Student: The target is acyl carrier protein: MSLQEAESKISTKDQTSKSLQQESTVFNRVKGIVVQQLGVDSQQVTLQANFSEDLGADSLDTVELVMAIEEEFGIEIPDENAEKIVRLSDAVEFIKKAIKSN

The starting nanobody is: QVQLQESGGGLVQPGGSLRLSCAASGFTFSDYFMSWVRQAPGEGREWVSSVNKRGWFAHYADSVKGRFTIARDNVKNTLYLLMDSLKSDDTAVYYCARHGGRRHYGLDSWGQGTQVTVSS

Backbone model:
Amino acid sequence: MSLQEAESKISTKDQTSKSLQQESTVFNRVKGIVVQQLGVDSQQVTLQANFSEDLGADSLDTVELVMAIEEEFGIEIPDENAEKIVRLSDAVEFIKKAIKSN
Amino acid sequence: QVQLQESGGGLVQPGGSLRLSCAASGFTFSDYFMSWVRQAPGEGREWVSSVNKRGWFAHYADSVKGRFTIARDNVKNTLYLLMDSLKSDDTAVYYCARHGGRRHYGLDSWGQGTQVTVSS
């Protein structure tokens, strides 16, 4: 029995957890951007990671991340919203709301 | 070879306005995010503003928001910074800067800078 077969046996969660899959997909795409732009270890990039305090982003890094996210997801992040994005989870939540209004 | 040439700086009184220009050559200008950064005497570089590739959306540092406008002309390969309501704290050398490509958007090229001096 493969790990994938074991995971599919919890199929009730899979069918009802599409919002969790969407979060995971958005999270993985944001994580990829963060790893690439900040040069950090992917294991450091968790939902709870603080961009400045945990990942070492400065103000230039932050605007570069915001612009990379805007390009990846085809969205615009106004400066007042960008100020509130301090952790990866903040970014993921904003992106999910922004792409849902398409 | 990437070249960025800033111009339009000068001496201006508080409350005045200036328009900075940056002529870009040696690369496909419309493929790159662009920024203005500045450096006052004895200080580190301060990010001022950035604009996306097509010029539709821009970001500003809190210190300049509402007073400065970044713009780009992808036909003339020129970046602009329109500065209004200038203050003495805006005195600095202003640099036009290019962000890196799709693998890393960090700043990878700068011009020589143009001096802006705001004094009575």
């Amino acid at each position: 029995m493969s790990l994938q077969e074991a995971e599919s046996k919890i199929s009730t969660k899979d069918q009802t957890s599409k919002s969790l899959q969407q979060e995971s997909t958005v999270f993985n795409r944001v994580k990829g951007i963060v790893v690439q732009q900040l040069g950090v270890d992917s294991q450091q990039v968790t939902l709870q990671a603080n961009f400045s305090e945990d990942l070492g982003a400065d103000s230039l890094d932050t605007v570069e991340l915001v612009m990379a996210i805007e390009e990846e997801f085809g969205i615009e992040i106004p400066d007042e919203n960008a100020e509130k994005i301090v952790r990866l989870s903040d970014a993921v939540e904003f992106i999910k709301k922004a792409i849902k209004s398409n | 070879q990437v070249q960025l040439q800033e111009s339009g700086g000068g001496l201006v009184q508080p409350g005045g306005s200036l328009r900075l220009s940056c002529a870009a050559s040696g690369f496909t200008f419309s493929d790159y995010f662009m920024s203005w950064v500045r450096q006052a005497p004895g200080e580190g570089r301060e990010w001022v503003s950035s604009v996306n590739k097509r010029g539709w959306f821009a970001h500003y540092a809190d210190s300049v928001k509402g007073r400065f406008t970044i713009a780009r002309d992808n036909v003339k390969n020129t970046l602009y910074l329109l500065m209004d309501s200038l203050k003495s704290d805006d005195t600095a050398v202003y640099y036009c800067a290019r962000h890196g490509g799709r693998r890393h958007y960090g700043l990878d090229s700068w011009g020589q800078g143009t001096q802006v001096t705001v004094s009575s």

Tutor: All structures and binding outcomes here are computed predictions, with no experiment behind them.

Student: With each chain numbered sequentially, true or false: Phe57Ser plus His99Tyr in the binder would favor binding.

Tutor: False; predicted binding is about the same, so the start remains the baseline. In CDR2, Ser57 trades broad packing for a hydrogen bond to target Glu70. In CDR3, Tyr99 leaves target Met67 and reaches Leu60 and Asp61. The pose shifts and binder Lys53 loses its salt bridge to target Glu71, so gains and losses may cancel.

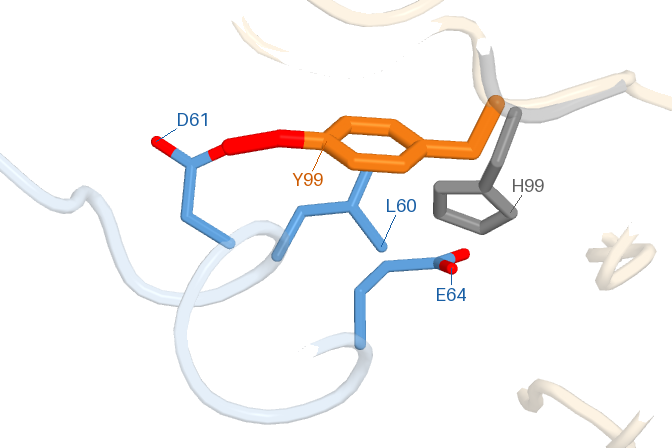
His99Tyr, with the old side chain gray, the new one orange, and target Leu60, Asp61 and Glu64 blue. Dashes in these pictures mark polar contacts in a single prediction; the text follows the consensus of the predictions, so the two can differ.

Student: Could His59Phe with Gly106His weaken the interaction?

Tutor: Yes, it likely does. In CDR2, His59 hydrogen-bonds to target Glu70 and Asp79, which phenylalanine cannot do, while histidine may crowd the space around CDR3's Gly106. The candidate has no reliable pose, so both explanations are inferences.

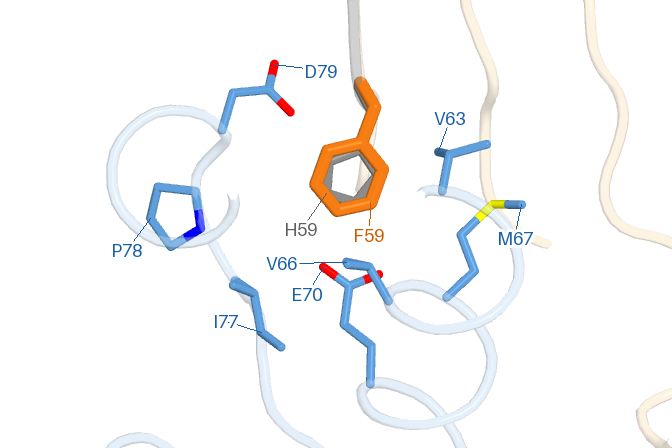
His59Phe beside target Val63, Glu70 and Asp79.

Student: I only have budget for variants that improve binding. Does Tyr105Arg qualify?

Tutor: It qualifies; predicted binding goes up, and this becomes the baseline. The CDR3 tyrosine lies against target Gln37 and Ala68. Arginine instead forms a salt bridge with target Asp61 and hydrogen-bonds to the backbone of Leu38 and Gly56. Its positive tip, rich in hydrogen-bond donors, seems well suited to this cluster of oxygens.

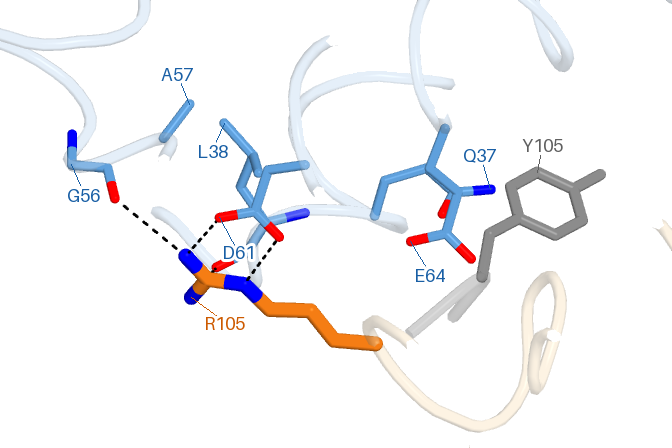
Tyr105Arg among target Leu38, Gly56 and Asp61.

Student: Might the His59Lys candidate be expected to bind more poorly?

Tutor: Yes, far poorer binding is expected. Histidine rests on target Met67 while bonding to Glu70 and Asp79. The candidate cannot be placed with confidence, but positive charge alone appears a poor substitute for that ring.

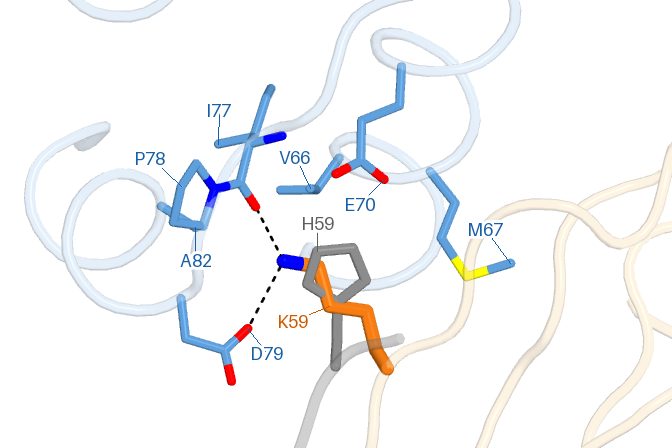
His59Lys near target Met67, Glu70 and Asp79.

Student: Does His99Leu with Arg102Gly retain less affinity than the baseline?

Tutor: Yes, it is predicted to retain less. These CDR3 replacements remove the histidine that hydrogen-bonds to target Glu64 and the arginine that leans on target Gln36. No dependable pose emerges, and either loss could matter.

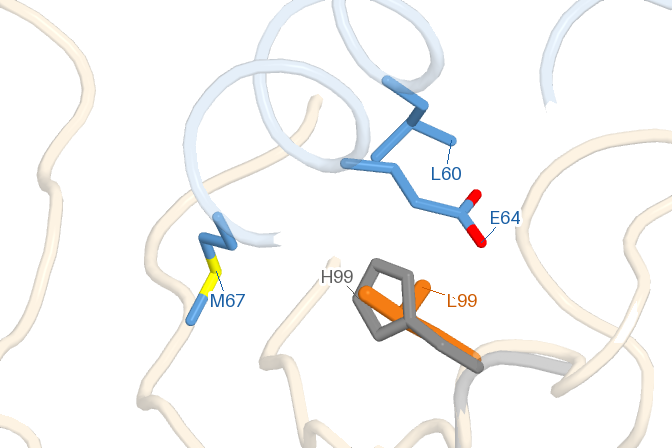
His99Leu with target Leu60, Glu64 and Met67.

Student: True or false: relative to the baseline, Phe57Lys with His59Tyr would favor binding.

Tutor: True, as modelled, and both carry forward. Where phenylalanine only packs, Lys57 forms salt bridges with target Glu70 and Glu76 and bonds to the Ile77 backbone. Tyr59 gives up target Asp79 but keeps the Glu70 hydrogen bond and covers hydrophobic Val63, Val66 and Met67. Binder Arg102 also gains a salt bridge to target Glu72. The credit belongs to the pair.

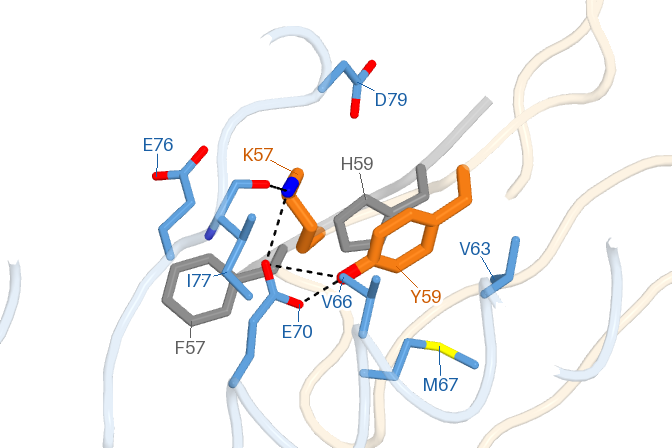
Phe57Lys and His59Tyr facing target Val63, Met67, Glu70 and Glu76.

Student: Could Ser50Thr with Arg105Ser weaken the interaction?

Tutor: Yes, it likely weakens it greatly. Serine at 105 is probably too short to replace arginine's links to target Asp61 and the nearby backbone. Threonine adds a methyl group where CDR2's Ser50 meets target Met67. Without a trustworthy pose, the new contacts are unknown.

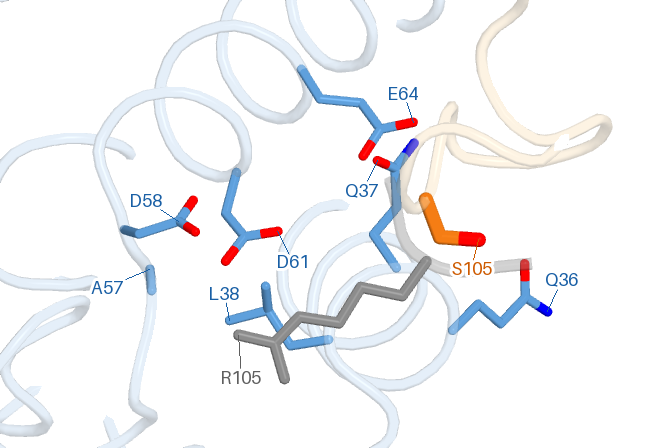
Arg105Ser near target Gln37, Leu38 and Asp61.

Student: With my budget reserved for improvements, does Lys57Phe alone qualify?

Tutor: It doesn't; computed binding falls sharply. Phenylalanine cannot keep lysine's salt bridges to target Glu70 and Glu76, and the pose becomes uncertain. Earlier baselines accommodate Phe57, so the penalty may depend on its binder neighbors, now Trp56 and Tyr59.

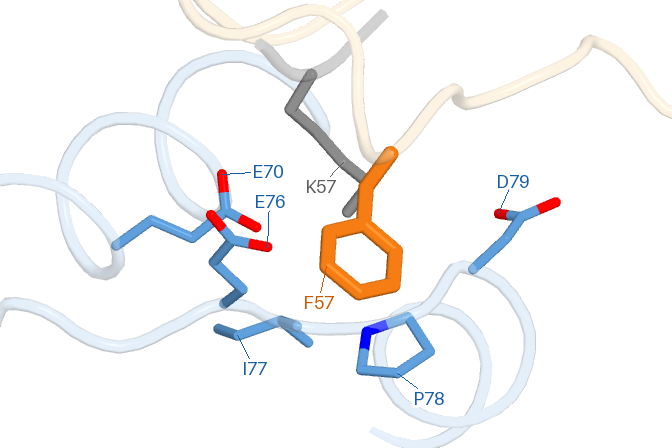
Lys57Phe beside target Glu70, Glu76 and Ile77.

Student: Might Trp56Ser with Tyr59His bind more poorly?

Tutor: No; it should bind better, and it becomes the baseline. In CDR2, Ser56 gives up most of tryptophan's contact with target Glu76. His59 loses target Val66 but regains the Asp79 hydrogen bond while keeping the one to Glu70. Bridging both acids plausibly helps, though neither replacement is isolated.

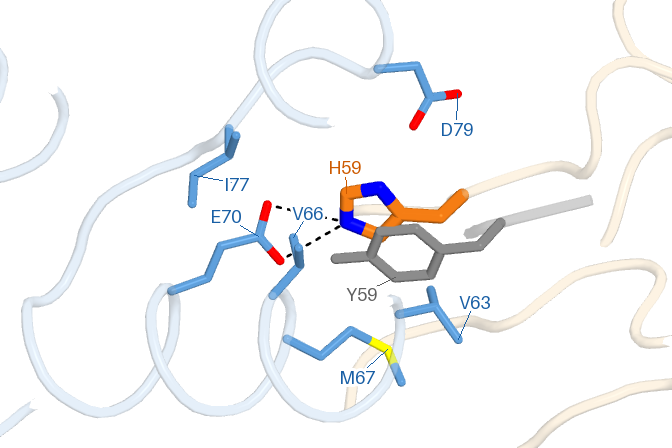
Tyr59His with target Val66, Glu70 and Asp79.

Student: Does Phe33Ala with Arg105Gly retain less affinity than the baseline?

Tutor: Yes, far less is predicted. Phe33 in CDR1 covers target Met67, Ala68 and Glu71, while Arg105 holds target Leu38 and Asp61. Cutting both back probably strips two anchors, and no convincing pose remains.

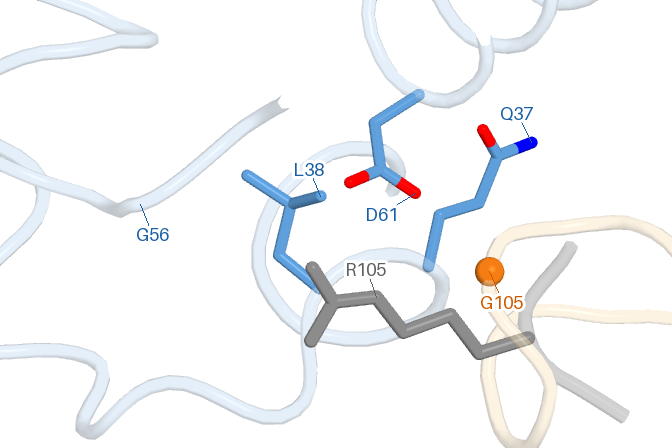
Arg105Gly near target Gln37, Leu38 and Asp61.

Student: True or false: His99Asn would favor binding.

Tutor: False; it is predicted to disfavor binding strongly. Like histidine, asparagine touches and hydrogen-bonds to target Glu64, so the local contacts don't explain the drop. Binder Arg105 does lose its contact with target Gln37 and its bond to the Leu38 backbone, hinting that the ring helps organize CDR3.

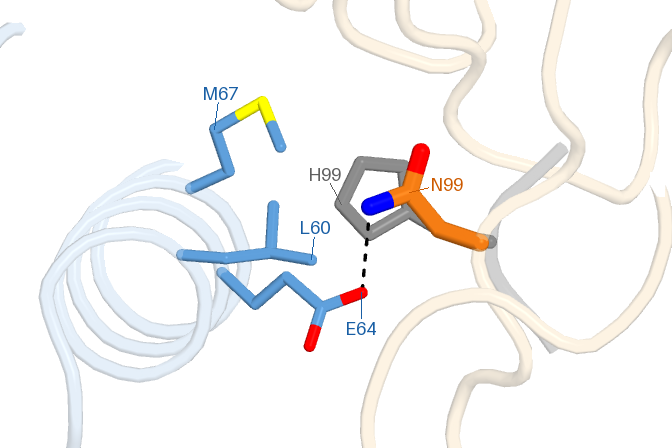
His99Asn beside target Leu60, Glu64 and Met67.

Student: Could Ser56Glu with Lys57Phe weaken the interaction?

Tutor: Unlikely; the pair should strengthen it, and both enter the baseline. Ser56 only grazes target Glu76, and Glu56 has no lasting contact. Phe57 exchanges lysine's salt bridge and hydrogen bond for packing across target Glu70, Ile75 and Glu76. The contacts don't readily explain the gain. Lys57Phe fares badly beside binder Trp56 and Tyr59, so having Glu56 and His59 there may matter.

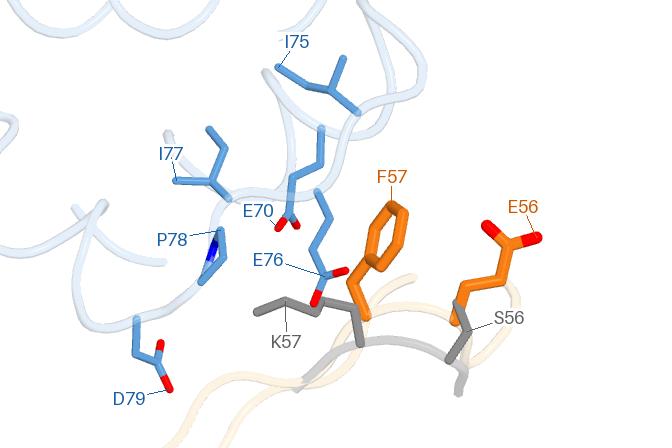
Ser56Glu and Lys57Phe with target Glu70, Ile75 and Glu76.

Student: I can only pay for better binders. Does Phe33Glu with His99Arg qualify?

Tutor: It doesn't; expected binding drops steeply. Glu33 puts a negative charge near an acidic surface in place of a ring covering target Met67 and Ala68. Arg99 could in principle pair with target Glu64 but may fit poorly. The pose is too uncertain to confirm either idea.

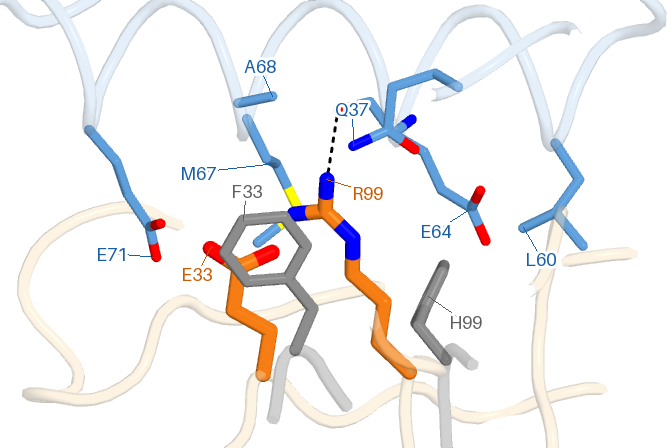
Phe33Glu and His99Arg near target Glu64, Met67, Ala68 and Glu71.

Student: Might Val51Glu with Gly106Glu be expected to bind more poorly?

Tutor: Yes, much poorer binding is expected. Position 51 in CDR2 only skims target Met67 either way. Gly106's backbone hydrogen bond to target Glu64 disappears, and Glu106 sits near target Asp61 and Glu64, where repulsion is plausible. Glu51 could also unsettle the nanobody itself.

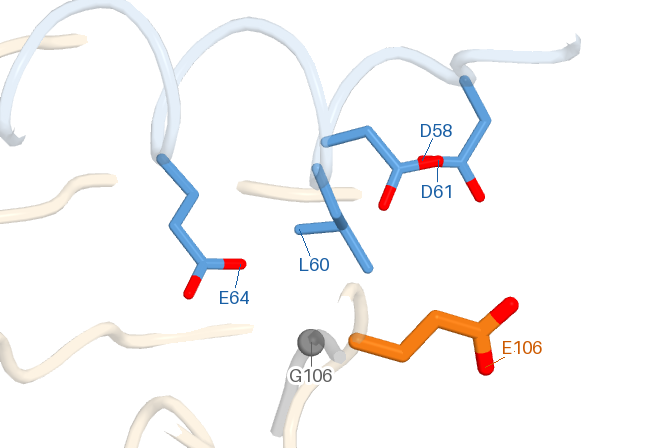
Gly106Glu near target Asp58, Asp61 and Glu64.

Student: Does Val51Leu retain less affinity than the baseline?

Tutor: No, predicted affinity is about the same, and the baseline keeps valine. Both hydrophobic side chains scarcely reach target Met67, so the extra carbon seems to offer the interface little.

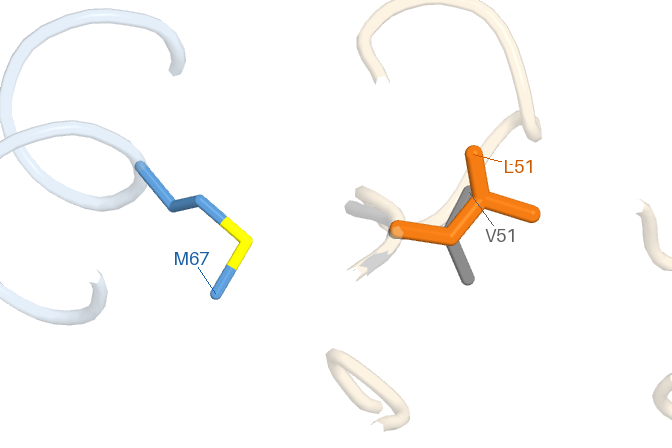
Val51Leu beside target Met67.

Student: True or false: His99Ile would favor binding.

Tutor: False; modelled binding is far weaker. Isoleucine still touches target Glu64 but loses the hydrogen bond. Since asparagine keeps that bond and also fares badly, the position may need both a ring and a polar group. That would fit tyrosine being tolerated alongside Phe57Ser.

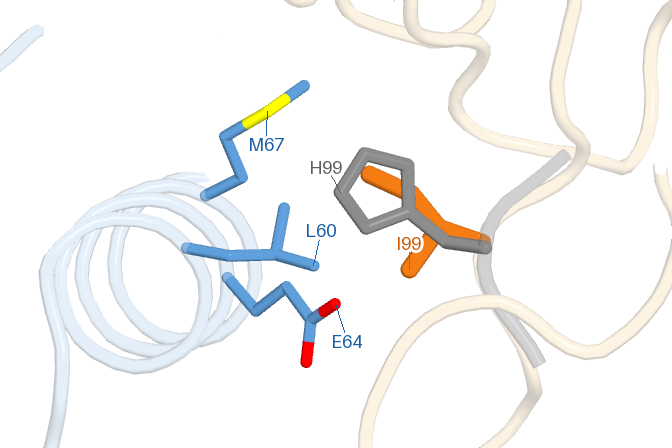
His99Ile with target Leu60, Glu64 and Met67.

Student: Could His59Lys weaken the interaction on this baseline?

Tutor: Yes, it likely weakens it here too. Lysine makes a salt bridge to target Glu70 and reaches Val63 and the Ile77 backbone, but abandons Met67 and Asp79. Binder Tyr60 also loses its backbone bond to target Asp79. The new contacts apparently don't repay those losses.

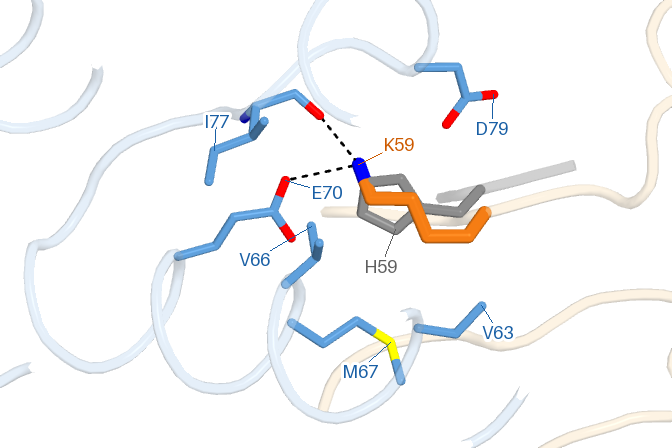
His59Lys among target Val63, Glu70, Ile77 and Asp79.

Student: Does Arg102Thr with Arg105His earn a place in my budget for improvements?

Tutor: It doesn't; predicted binding goes down. Thr102 keeps little of arginine's contact with target Gln36. His105 rests against target Gln37, without the Asp61 salt bridge or the backbone bonds to Leu38 and Gly56. Histidine probably lacks the reach and charge, though both replacements may contribute.

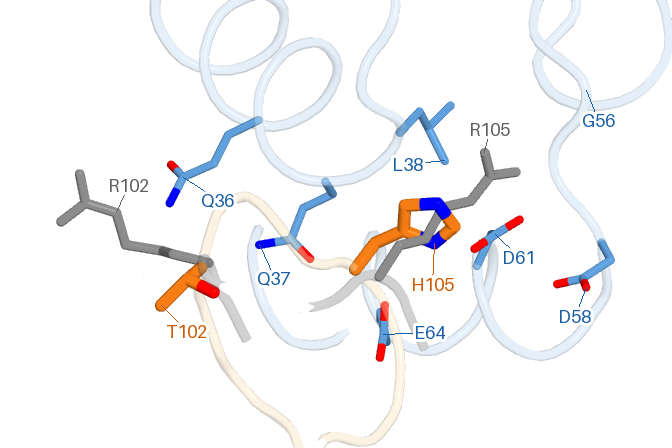
Arg102Thr and Arg105His with target Gln36, Gln37, Leu38 and Asp61.

Student: Might Phe33Leu with Phe57Tyr bind more poorly?

Tutor: Yes, poorer binding is expected. Leu33 keeps target Met67 but loses Ala68, while Tyr57 covers the same target residues as phenylalanine. Reduced packing at 33 is a plausible cause, but the added hydroxyl at 57 cannot be ruled out.

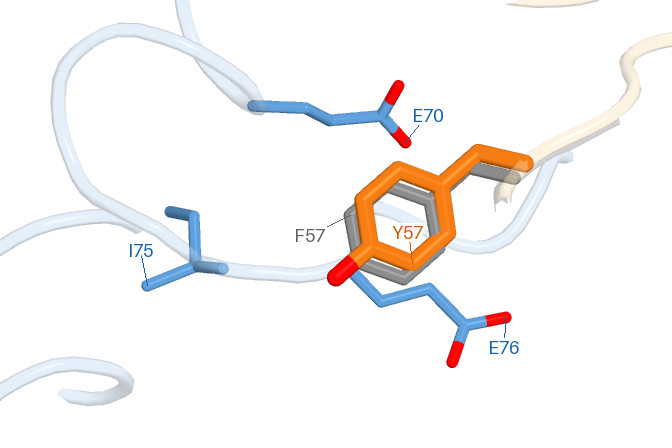
Phe57Tyr against target Glu70, Ile75 and Glu76.

Student: Which candidate is best overall?

Tutor: The baseline reached with Ser56Glu and Lys57Phe. It differs from the start only by Trp56Glu and Tyr105Arg and is predicted to bind far better, with moderate confidence in its interface.

Its sequence is: QVQLQESGGGLVQPGGSLRLSCAASGFTFSDYFMSWVRQAPGEGREWVSSVNKRGEFAHYADSVKGRFTIARDNVKNTLYLLMDSLKSDDTAVYYCARHGGRRHRGLDSWGQGTQVTVSS

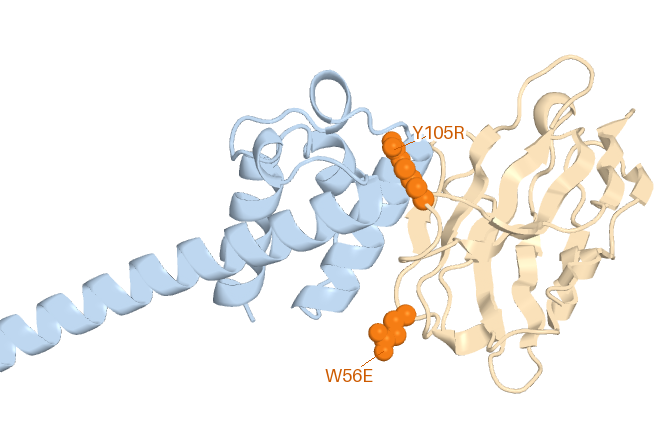
The final complex, with the target pale blue, the binder pale orange, and the changed side chains Glu56 and Arg105 as orange spheres.

Student: What does this target want from a binder?

Tutor: The predictions favor well-placed hydrogen-bond donors for its acidic residues, with aromatic packing around target Met67. The clearest gain is binder Arg105, which reaches target Asp61 and the neighboring backbone. Polar rings are favored at binder positions 59 and 99, with histidines engaging target Glu70 and Asp79 from the first and Glu64 from the second.

Paired replacements also point to keeping binder Phe33 over target Met67 and Ala68, and binder Gly106 beside target Glu64. Binder position 57 takes phenylalanine or lysine, apparently depending on its neighbors, while 56 needs no steady contact and 51 tolerates leucine.

The predictions argue against shortening binder Arg105, losing the rings at 33, 59 or 99, or placing acids at 33 or 106. Even on this acidic surface, they favor histidine's fit at 59 over lysine's positive charge.